# Side-chain choices in a nanobody against AtoC

How can a binder cover exposed hydrocarbon while accommodating the charges right beside it? This is the problem posed by a site on the acetoacetate metabolism regulatory protein AtoC from Euryarchaeota, where helices mixing nonpolar and charged residues lie next to β-strands.

Target sequence: MLKLLVVEDEVELLELYDLILSKDYIVFTTESGREAIEIFDRENPEVLIVDIRLPDVSGVEVTKHAKSKNPNVAVIGVSAYRERFKEALDAGAATVIQKPFLVKQIHKVIQDVLQNKQ

Starting nanobody (VHH): DVQLVESGGGLVQPGGSLRLSCAASGRLSSNAPLGWFRQAPGKEREFIGAIFLSKGNTYYALSEKGRFTISRDNSKNTLYLQMNSLRPEDTAVYYCAAWIPARGPGRGTHYWGQGTLVTVSS

Here is the predicted structure of the unmutated complex.
Amino acid sequence: MLKLLVVEDEVELLELYDLILSKDYIVFTTESGREAIEIFDRENPEVLIVDIRLPDVSGVEVTKHAKSKNPNVAVIGVSAYRERFKEALDAGAATVIQKPFLVKQIHKVIQDVLQNKQ
Amino acid sequence: DVQLVESGGGLVQPGGSLRLSCAASGRLSSNAPLGWFRQAPGKEREFIGAIFLSKGNTYYALSEKGRFTISRDNSKNTLYLQMNSLRPEDTAVYYCAAWIPARGPGRGTHYWGQGTLVTVSS
């Protein structure tokens, strides 16, 4: 099963990701951008789902780190604010999803970004 | 151990309604999220929605919005799925699930019920 890293500071949303994705993927979750960098370096996930606004280390910086470590990682940015989309894309995100989003959409987005890496 | 027991499945005519129940027992935290999934024959298991017990927030898949409602009876630790305007394509085994977070990243545990069959047919 592919490894996903999900970085989200809202605990209920993080638990929801784990509930819906863990049957199909090996899911790592964290509330912290700093911990996300540590987990990324250790686990080498194929997909990173990262909230752009995080309290400690921004999702932009997490994205830059991930792409520098593994240029092939597929990064999905998540933001409540459309004005933050360009920052994420410039940092190397494959796409950005606006919050709130439908749970069904996240499965489709993951499949799409993985297919585009061929 | 956590036990989840679904009930309320059966045969219903198109356009009908059905309410499924999920009784949760064992060492399930009152704050653990509970959710509904379904699996039609030959299809992948599909997320329907979940409720987070601590705040009562609910999350739905878009395709089920307006026909399906998730609710909880706080006094019974019971999750419900109200299904209205049923169609033949809603025929599936319906599962209740719980997620128990563990310490450390990616360490949670899922519990599943055995499922209850819903058949929508004339």
């Amino acid at each position: 099963m592919l490894k996903l890293l999900v970085v989200e500071d809202e605990v209920e949303l993080l638990e929801l990701y784990d509930l819906i994705l863990s049957k199909d993927y090996i899911v790592f979750t964290t509330e912290s951008g700093r911990e996300a960098i540590e987990i990324f370096d250790r686990e080498n996930p194929e997909v990173l789902i990262v909230d752009i606004r995080l309290p400690d280390v921004s999702g932009v910086e997490v994205t830059k780190h991930a792409k520098s470590k593994n240029p092939n990682v597929a990064v999905i940015g998540v933001s409540a604010y459309r004005e933050r989309f360009k920052e994420a894309l410039d940092a190397g995100a494959a796409t950005v999803i606006q919050k709130p989003f439908l749970v069904k959409q996240i499965h489709k987005v993951i499949q799409d970004v993985l297919q585009n890496k061929q | 151990d956590v036990q989840l027991v679904e009930s309320g499945g059966g045969l219903v005519q198109p356009g009908g309604s059905l309410r499924l129940s999920c009784a949760a027992s064992g060492r399930l935290s009152s704050n653990a999220p509970l959710g509904w999934f379904r699996q039609a024959p030959g299809k992948e298991r599909e997320f329907i929605g979940a409720i987070f017990l601590s705040k009562g927030n609910t999350y739905y898949a878009l395709s089920e919005k307006g026909r399906f409602t998730i609710s909880r009876d706080n006094s019974k630790n019971t999750l419900y799925l109200q299904m209205n305007s049923l169609r033949p394509e809603d025929t599936a085994v319906y599962y209740c699930a719980a997620w128990i977070p563990a310490r450390g990243p990616g360490r949670g545990t899922h519990y599943w019920g055995q499922g209850t069959l819903v058949t929508v047919s004339s």

All structures here are computed, and the effects on binding are estimates that no experiment has tested. Residues are numbered sequentially along each chain, without an antibody numbering scheme. Every substitution is made in the nanobody and judged against the current lead, the best design up to that point.

1. What does Gly108Asn, in CDR3, do to the starting design? Predicted affinity decreases, so glycine stays. Gly108 has no persistent contact with the target, and the variant cannot be placed on AtoC with confidence. The loop may need glycine's backbone freedom, but there are no contacts to confirm this.

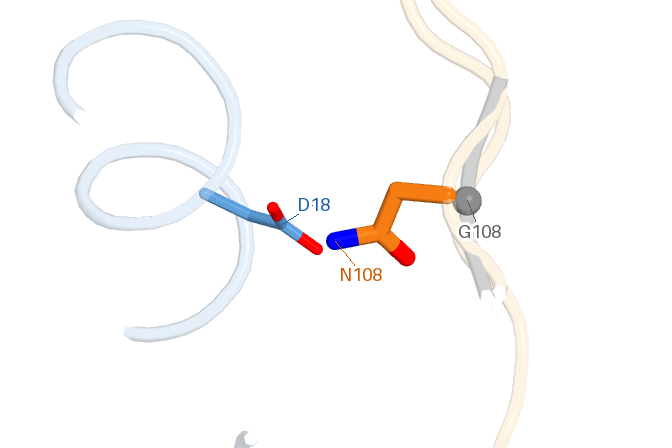
Gly108Asn laid onto the earlier design's pose near target Asp18, with the old side chain gray, the new one orange and target residues blue. These views use one predicted model apiece and draw its polar contacts as dashes; the text follows the consensus of the predictions, so the two can differ.

2. How does Trp99Leu, also in CDR3, fare? It is predicted to strengthen binding, and the variant becomes the current lead. Tryptophan lies against target Glu15, Asp18 and Leu19, whereas leucine gives up Leu19. Elsewhere, binder Phe37 reaches target Ile20, binder Tyr59 hydrogen-bonds to target Glu12, and binder Pro101 meets target Glu15. The smaller side chain probably lets its neighbors settle closer.

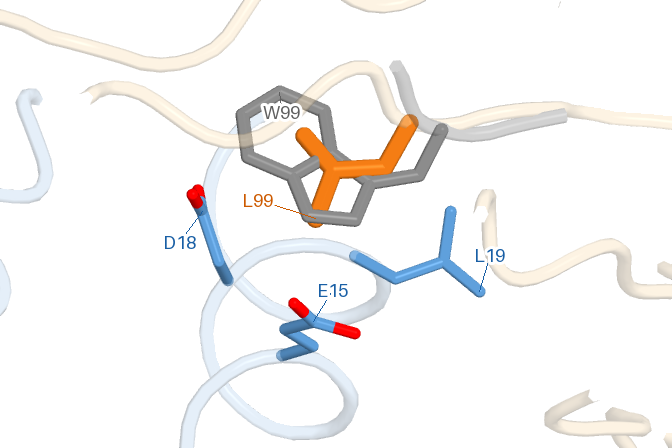
Trp99Leu with target Glu15, Asp18 and Leu19.

3. What follows from Pro105Gly, farther along CDR3? Predicted affinity increases, and the substitution is carried forward. Proline only grazes target Glu35, and glycine just brushes target Thr29, Thr30, Glu35 and Ile39. However, binder Gly106 now hydrogen-bonds to target Thr29, including backbone to backbone. Removing proline's ring plausibly frees the loop to pair with this strand, outweighing the lost contact between binder Phe37 and target Ile20.

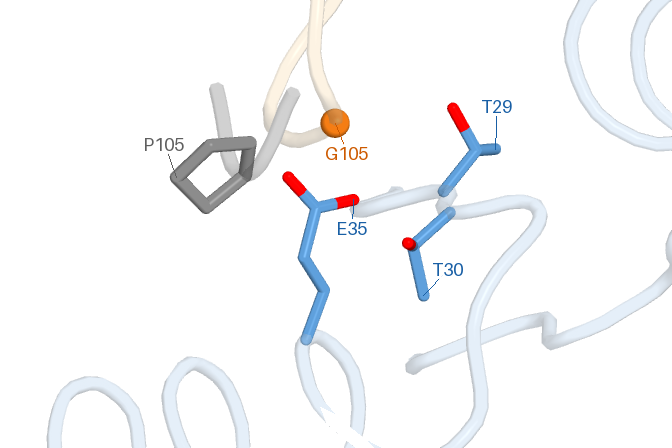
Pro105Gly near target Thr29, Thr30 and Glu35, with the old binder laid onto the new pose.

4. What happens when Leu99Arg adds a charge to CDR3? Predicted affinity is lower, and leucine remains. Arginine leaves target Glu15, lies along target Asp18, Leu19 and Ser22, and forms a salt bridge to the aspartate and a hydrogen bond to the serine. Despite further gains elsewhere, binder His110 loses its hydrogen bond to target Asp18. Arginine may simply displace an existing partner while paying to shed its water.

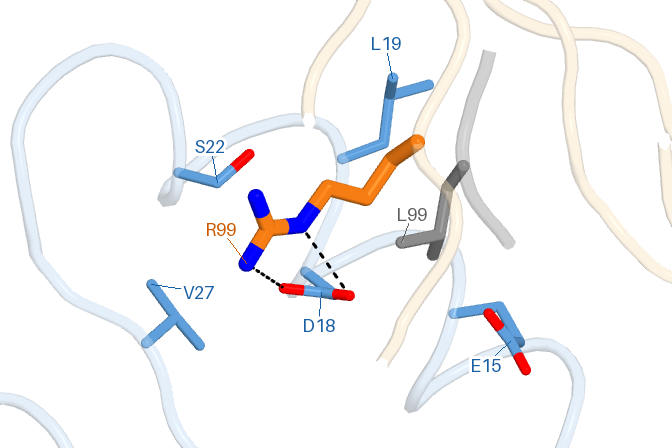
Leu99Arg with target Glu15, Asp18, Leu19, Ser22 and Val27.

5. How does Leu99Trp behave now that the binder carries Gly105? It is predicted to destabilize the complex greatly and is dropped. Leucine rests against target Glu15 and Asp18, while the tryptophan variant has no reliable modeled placement. Excess bulk would fit the earlier results at this position, though the contacts cannot explain so large a loss.

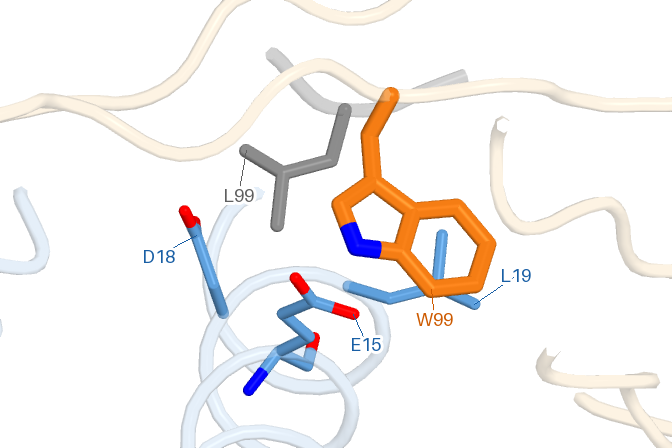
Leu99Trp with target Glu15, Asp18 and Leu19.

6. What is the effect of Arg107Gly in CDR3? It is predicted to weaken binding, so arginine is retained. Arginine lies across target Ile26 and Phe28. Glycine instead makes a main-chain hydrogen bond with target Val27, and the backbone pairing with target Thr29 shifts from binder Gly106 to Gly105. The rearranged bonds apparently fail to repay the lost side-chain packing.

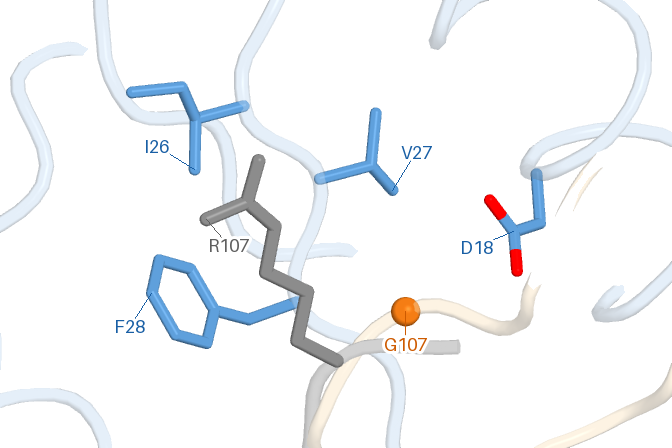
Arg107Gly with target Asp18, Ile26, Val27 and Phe28.

7. Where does Ala97Phe, at the base of CDR3, rank? Its predicted affinity is lower than that of the current lead, which stands. Alanine scarcely reaches target Leu19, while phenylalanine presses against it, as binder Phe47 now does too. These gains do not explain the result, although the ring might crowd its neighbors.

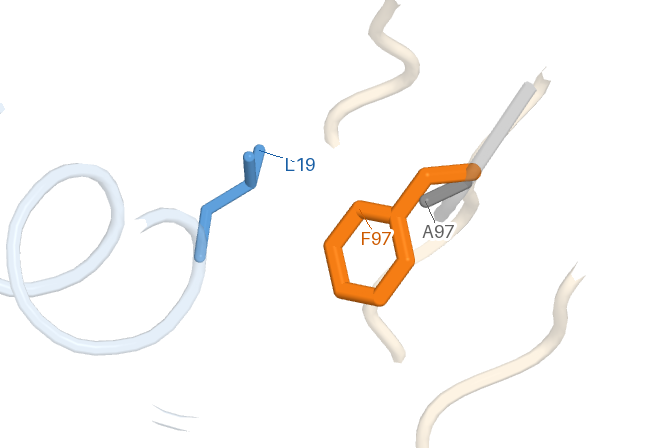
Ala97Phe beside target Leu19.

8. What does Phe52Asn do in CDR2? Predicted affinity decreases, and phenylalanine is kept. The ring spans target Glu12, Glu15 and Leu16, but asparagine reaches only the first. A short polar side chain seems a poor cover for this stretch of helix, where even the glutamates offer hydrocarbon stems.

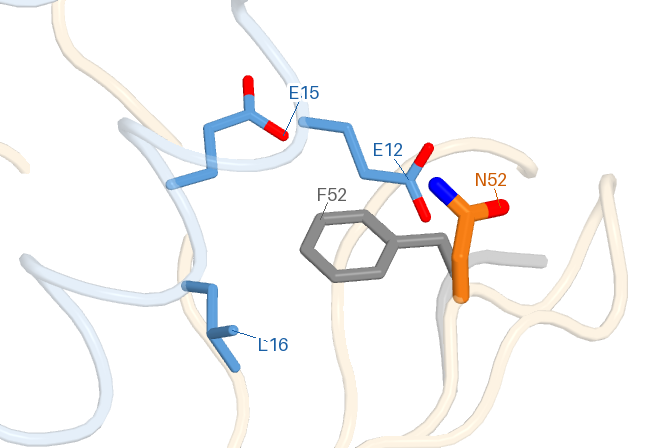
Phe52Asn with target Glu12, Glu15 and Leu16.

9. How does the complex respond to Gly106Ile in CDR3? The substitution is predicted to destabilize it and is set aside. Glycine's backbone hydrogen-bonds to target Thr29, whereas isoleucine keeps no lasting hold on the target. A β-branched residue probably disfavors the shape needed for strand pairing, and new CDR2 hydrogen bonds to target Glu12 do not compensate.

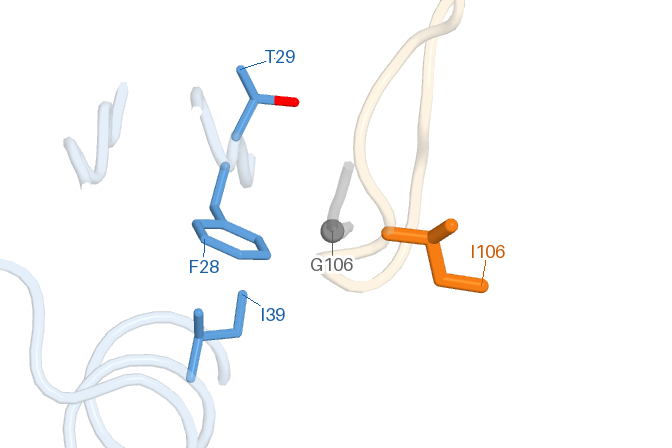
Gly106Ile with target Phe28, Thr29 and Ile39.

10. What comes of His110Tyr, late in CDR3? Predicted affinity is essentially unchanged, so histidine stays. Histidine hydrogen-bonds to target Asp18 and Ser22. Tyrosine touches both but bonds only to the aspartate, suggesting a roughly even exchange of a polar interaction for packing.

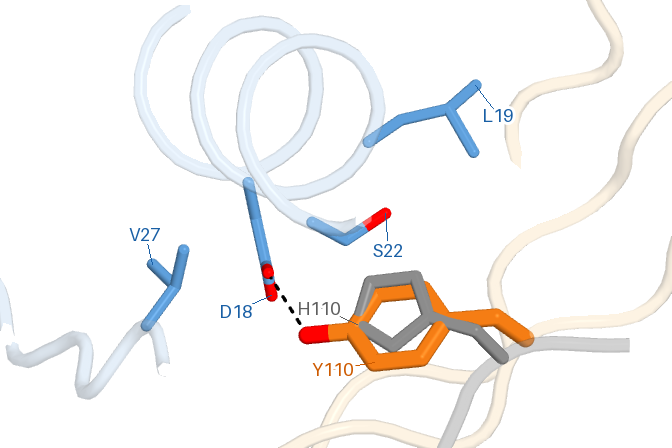
His110Tyr with target Asp18, Leu19, Ser22 and Val27.

11. How does Ala97Tyr compare with the current lead? Predicted affinity is lower, and alanine remains. As with phenylalanine, a glancing touch on target Leu19 becomes full contact, and binder Phe47 also meets that leucine. The contacts again leave the loss unexplained, but similar outcomes for both rings suggest limited room at the base of CDR3.

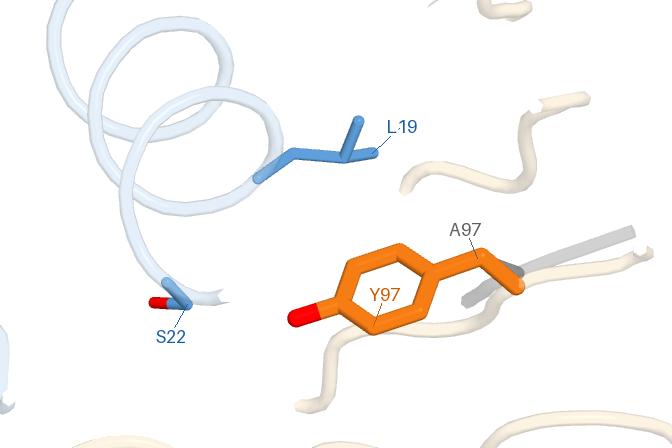
Ala97Tyr with target Leu19 and Ser22.

12. What does Pro33Leu bring about in CDR1? Predicted affinity increases sharply, making this variant the current lead. Proline touches only target Glu15, while leucine also reaches target Leu16 and Leu19, so burial of nonpolar surface is the likely benefit. Binder Leu99 joins in on target Leu19, binder Phe37 regains target Ile20, and binder Arg45 forms a salt bridge with target Asp24. The losses include hydrogen bonds from binder Tyr59 to target Glu12 and from binder His110 to target Ser22.

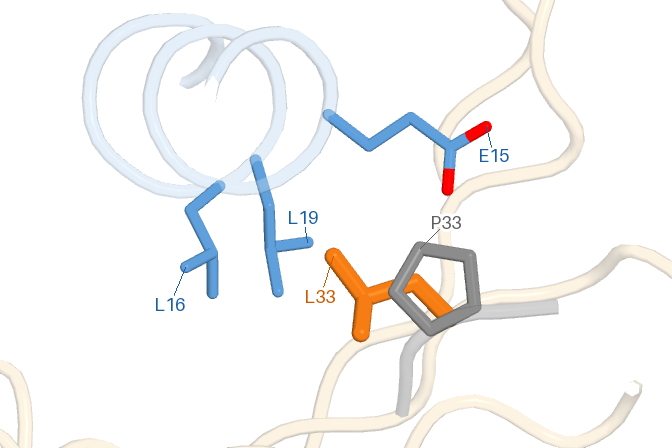
Pro33Leu with target Glu15, Leu16 and Leu19.

13. With binder Leu33 in place, what does Phe52Leu do? It is predicted to weaken binding and is not adopted. Phenylalanine now covers target Glu12 and Leu16, and its replacement keeps only the glutamate. Binder Asn57 also loses its hydrogen bond to target Glu12, although binder Lys55 gains a salt bridge there. Hydrophobicity alone appears insufficient at this CDR2 position.

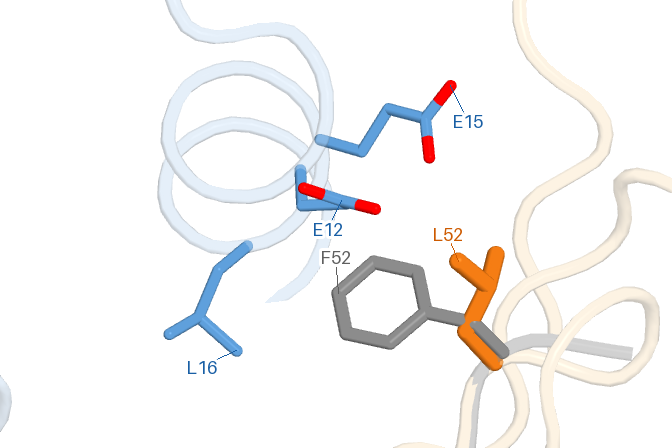
Phe52Leu with target Glu12, Glu15 and Leu16.

14. And what about Phe52Tyr? Predicted affinity stays about level, leaving phenylalanine in place. Tyrosine still lies against target Glu12 and adds a hydrogen bond to its backbone, but both it and binder Leu33 lose target Leu16. The retained ring and the new bond may explain why tyrosine is tolerated where asparagine and leucine are not.

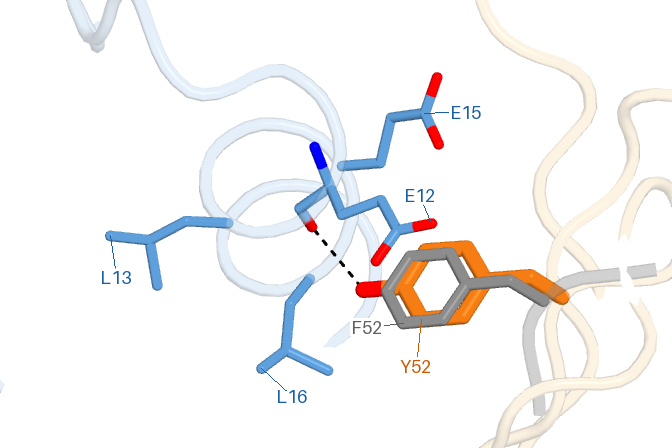
Phe52Tyr with target Glu12, Leu13, Glu15 and Leu16.

15. How does Leu33Arg fare in CDR1? Predicted affinity is far lower, so leucine is retained. Arginine forms a salt bridge with target Glu15 but abandons target Leu16 and Leu19. Charge pairing seems a poor replacement for covering those leucines, which proline also fails to reach.

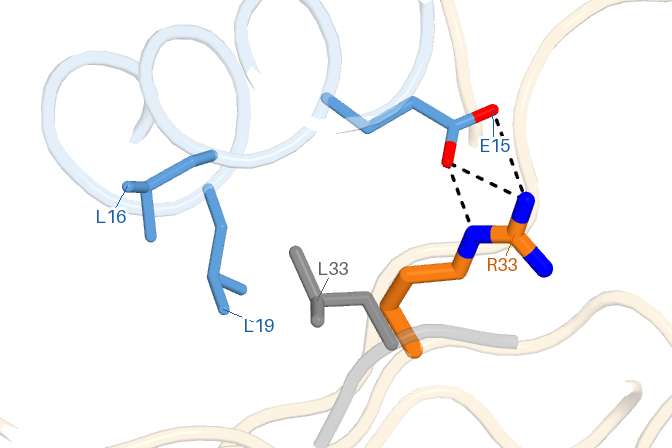
Leu33Arg with target Glu15, Leu16 and Leu19.

16. What is the consequence of Leu34Met, next door in CDR1? Predicted affinity hardly moves, and the current lead stands. Neither residue makes sustained contact with AtoC, so this conservative exchange probably leaves the binding surface much as it is.

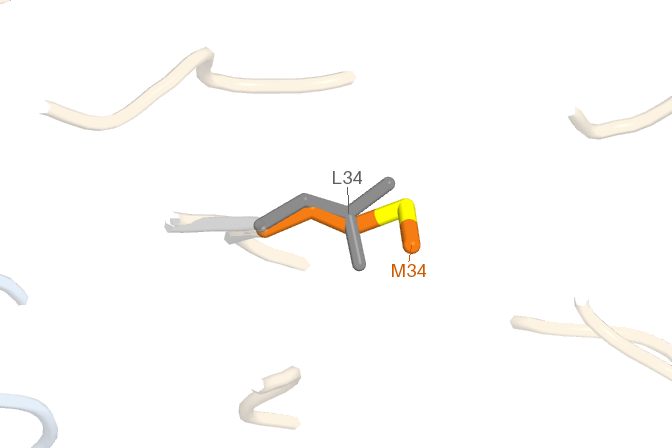
Leu34Met, with no target residue close enough to be drawn.

The best design overall carries Pro33Leu + Trp99Leu + Pro105Gly. Its predicted affinity is far higher than that of the start, and its interface is modeled with confidence.

Final sequence: DVQLVESGGGLVQPGGSLRLSCAASGRLSSNALLGWFRQAPGKEREFIGAIFLSKGNTYYALSEKGRFTISRDNSKNTLYLQMNSLRPEDTAVYYCAALIPARGGGRGTHYWGQGTLVTVSS

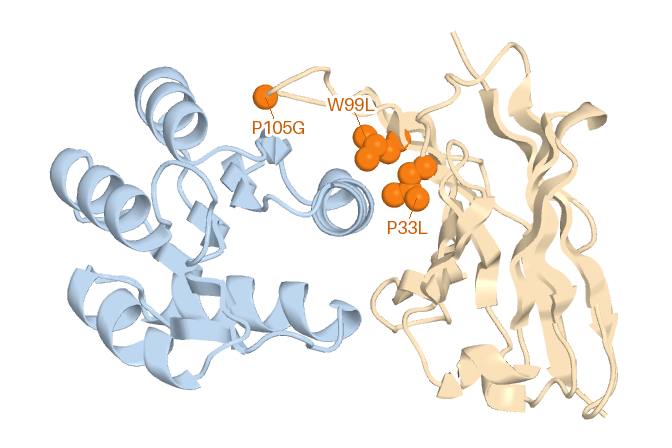
The whole final complex, with the target pale blue, the binder pale orange and side chains that differ from the start as orange spheres.

The predictions favor nonpolar cover for target Leu16, Leu19 and Ile20. In the binder, this comes from leucines at 33 and 99 and an aromatic ring at 52, supported by Phe37, Phe47 and Tyr59. Polar partners surround that patch: binder Asn57, His110 and Arg45 meet target Glu12, Asp18 and Asp24, respectively. Of these partners only His110 is varied, and tyrosine serves about as well. Along the target's strands, the models prefer glycines at binder positions 105 and 106, which appear to permit backbone pairing with target Thr29, followed by Arg107 for side-chain packing and glycine over asparagine at 108.

The predictions argue against rings at binder position 97, tryptophan at 99, isoleucine at 106, and asparagine or leucine at 52. They also disfavor arginine at 33 or 99, even though each finds a salt bridge. Beside this acidic helix, a nonpolar side chain that fits is expected to do more than a complementary charge.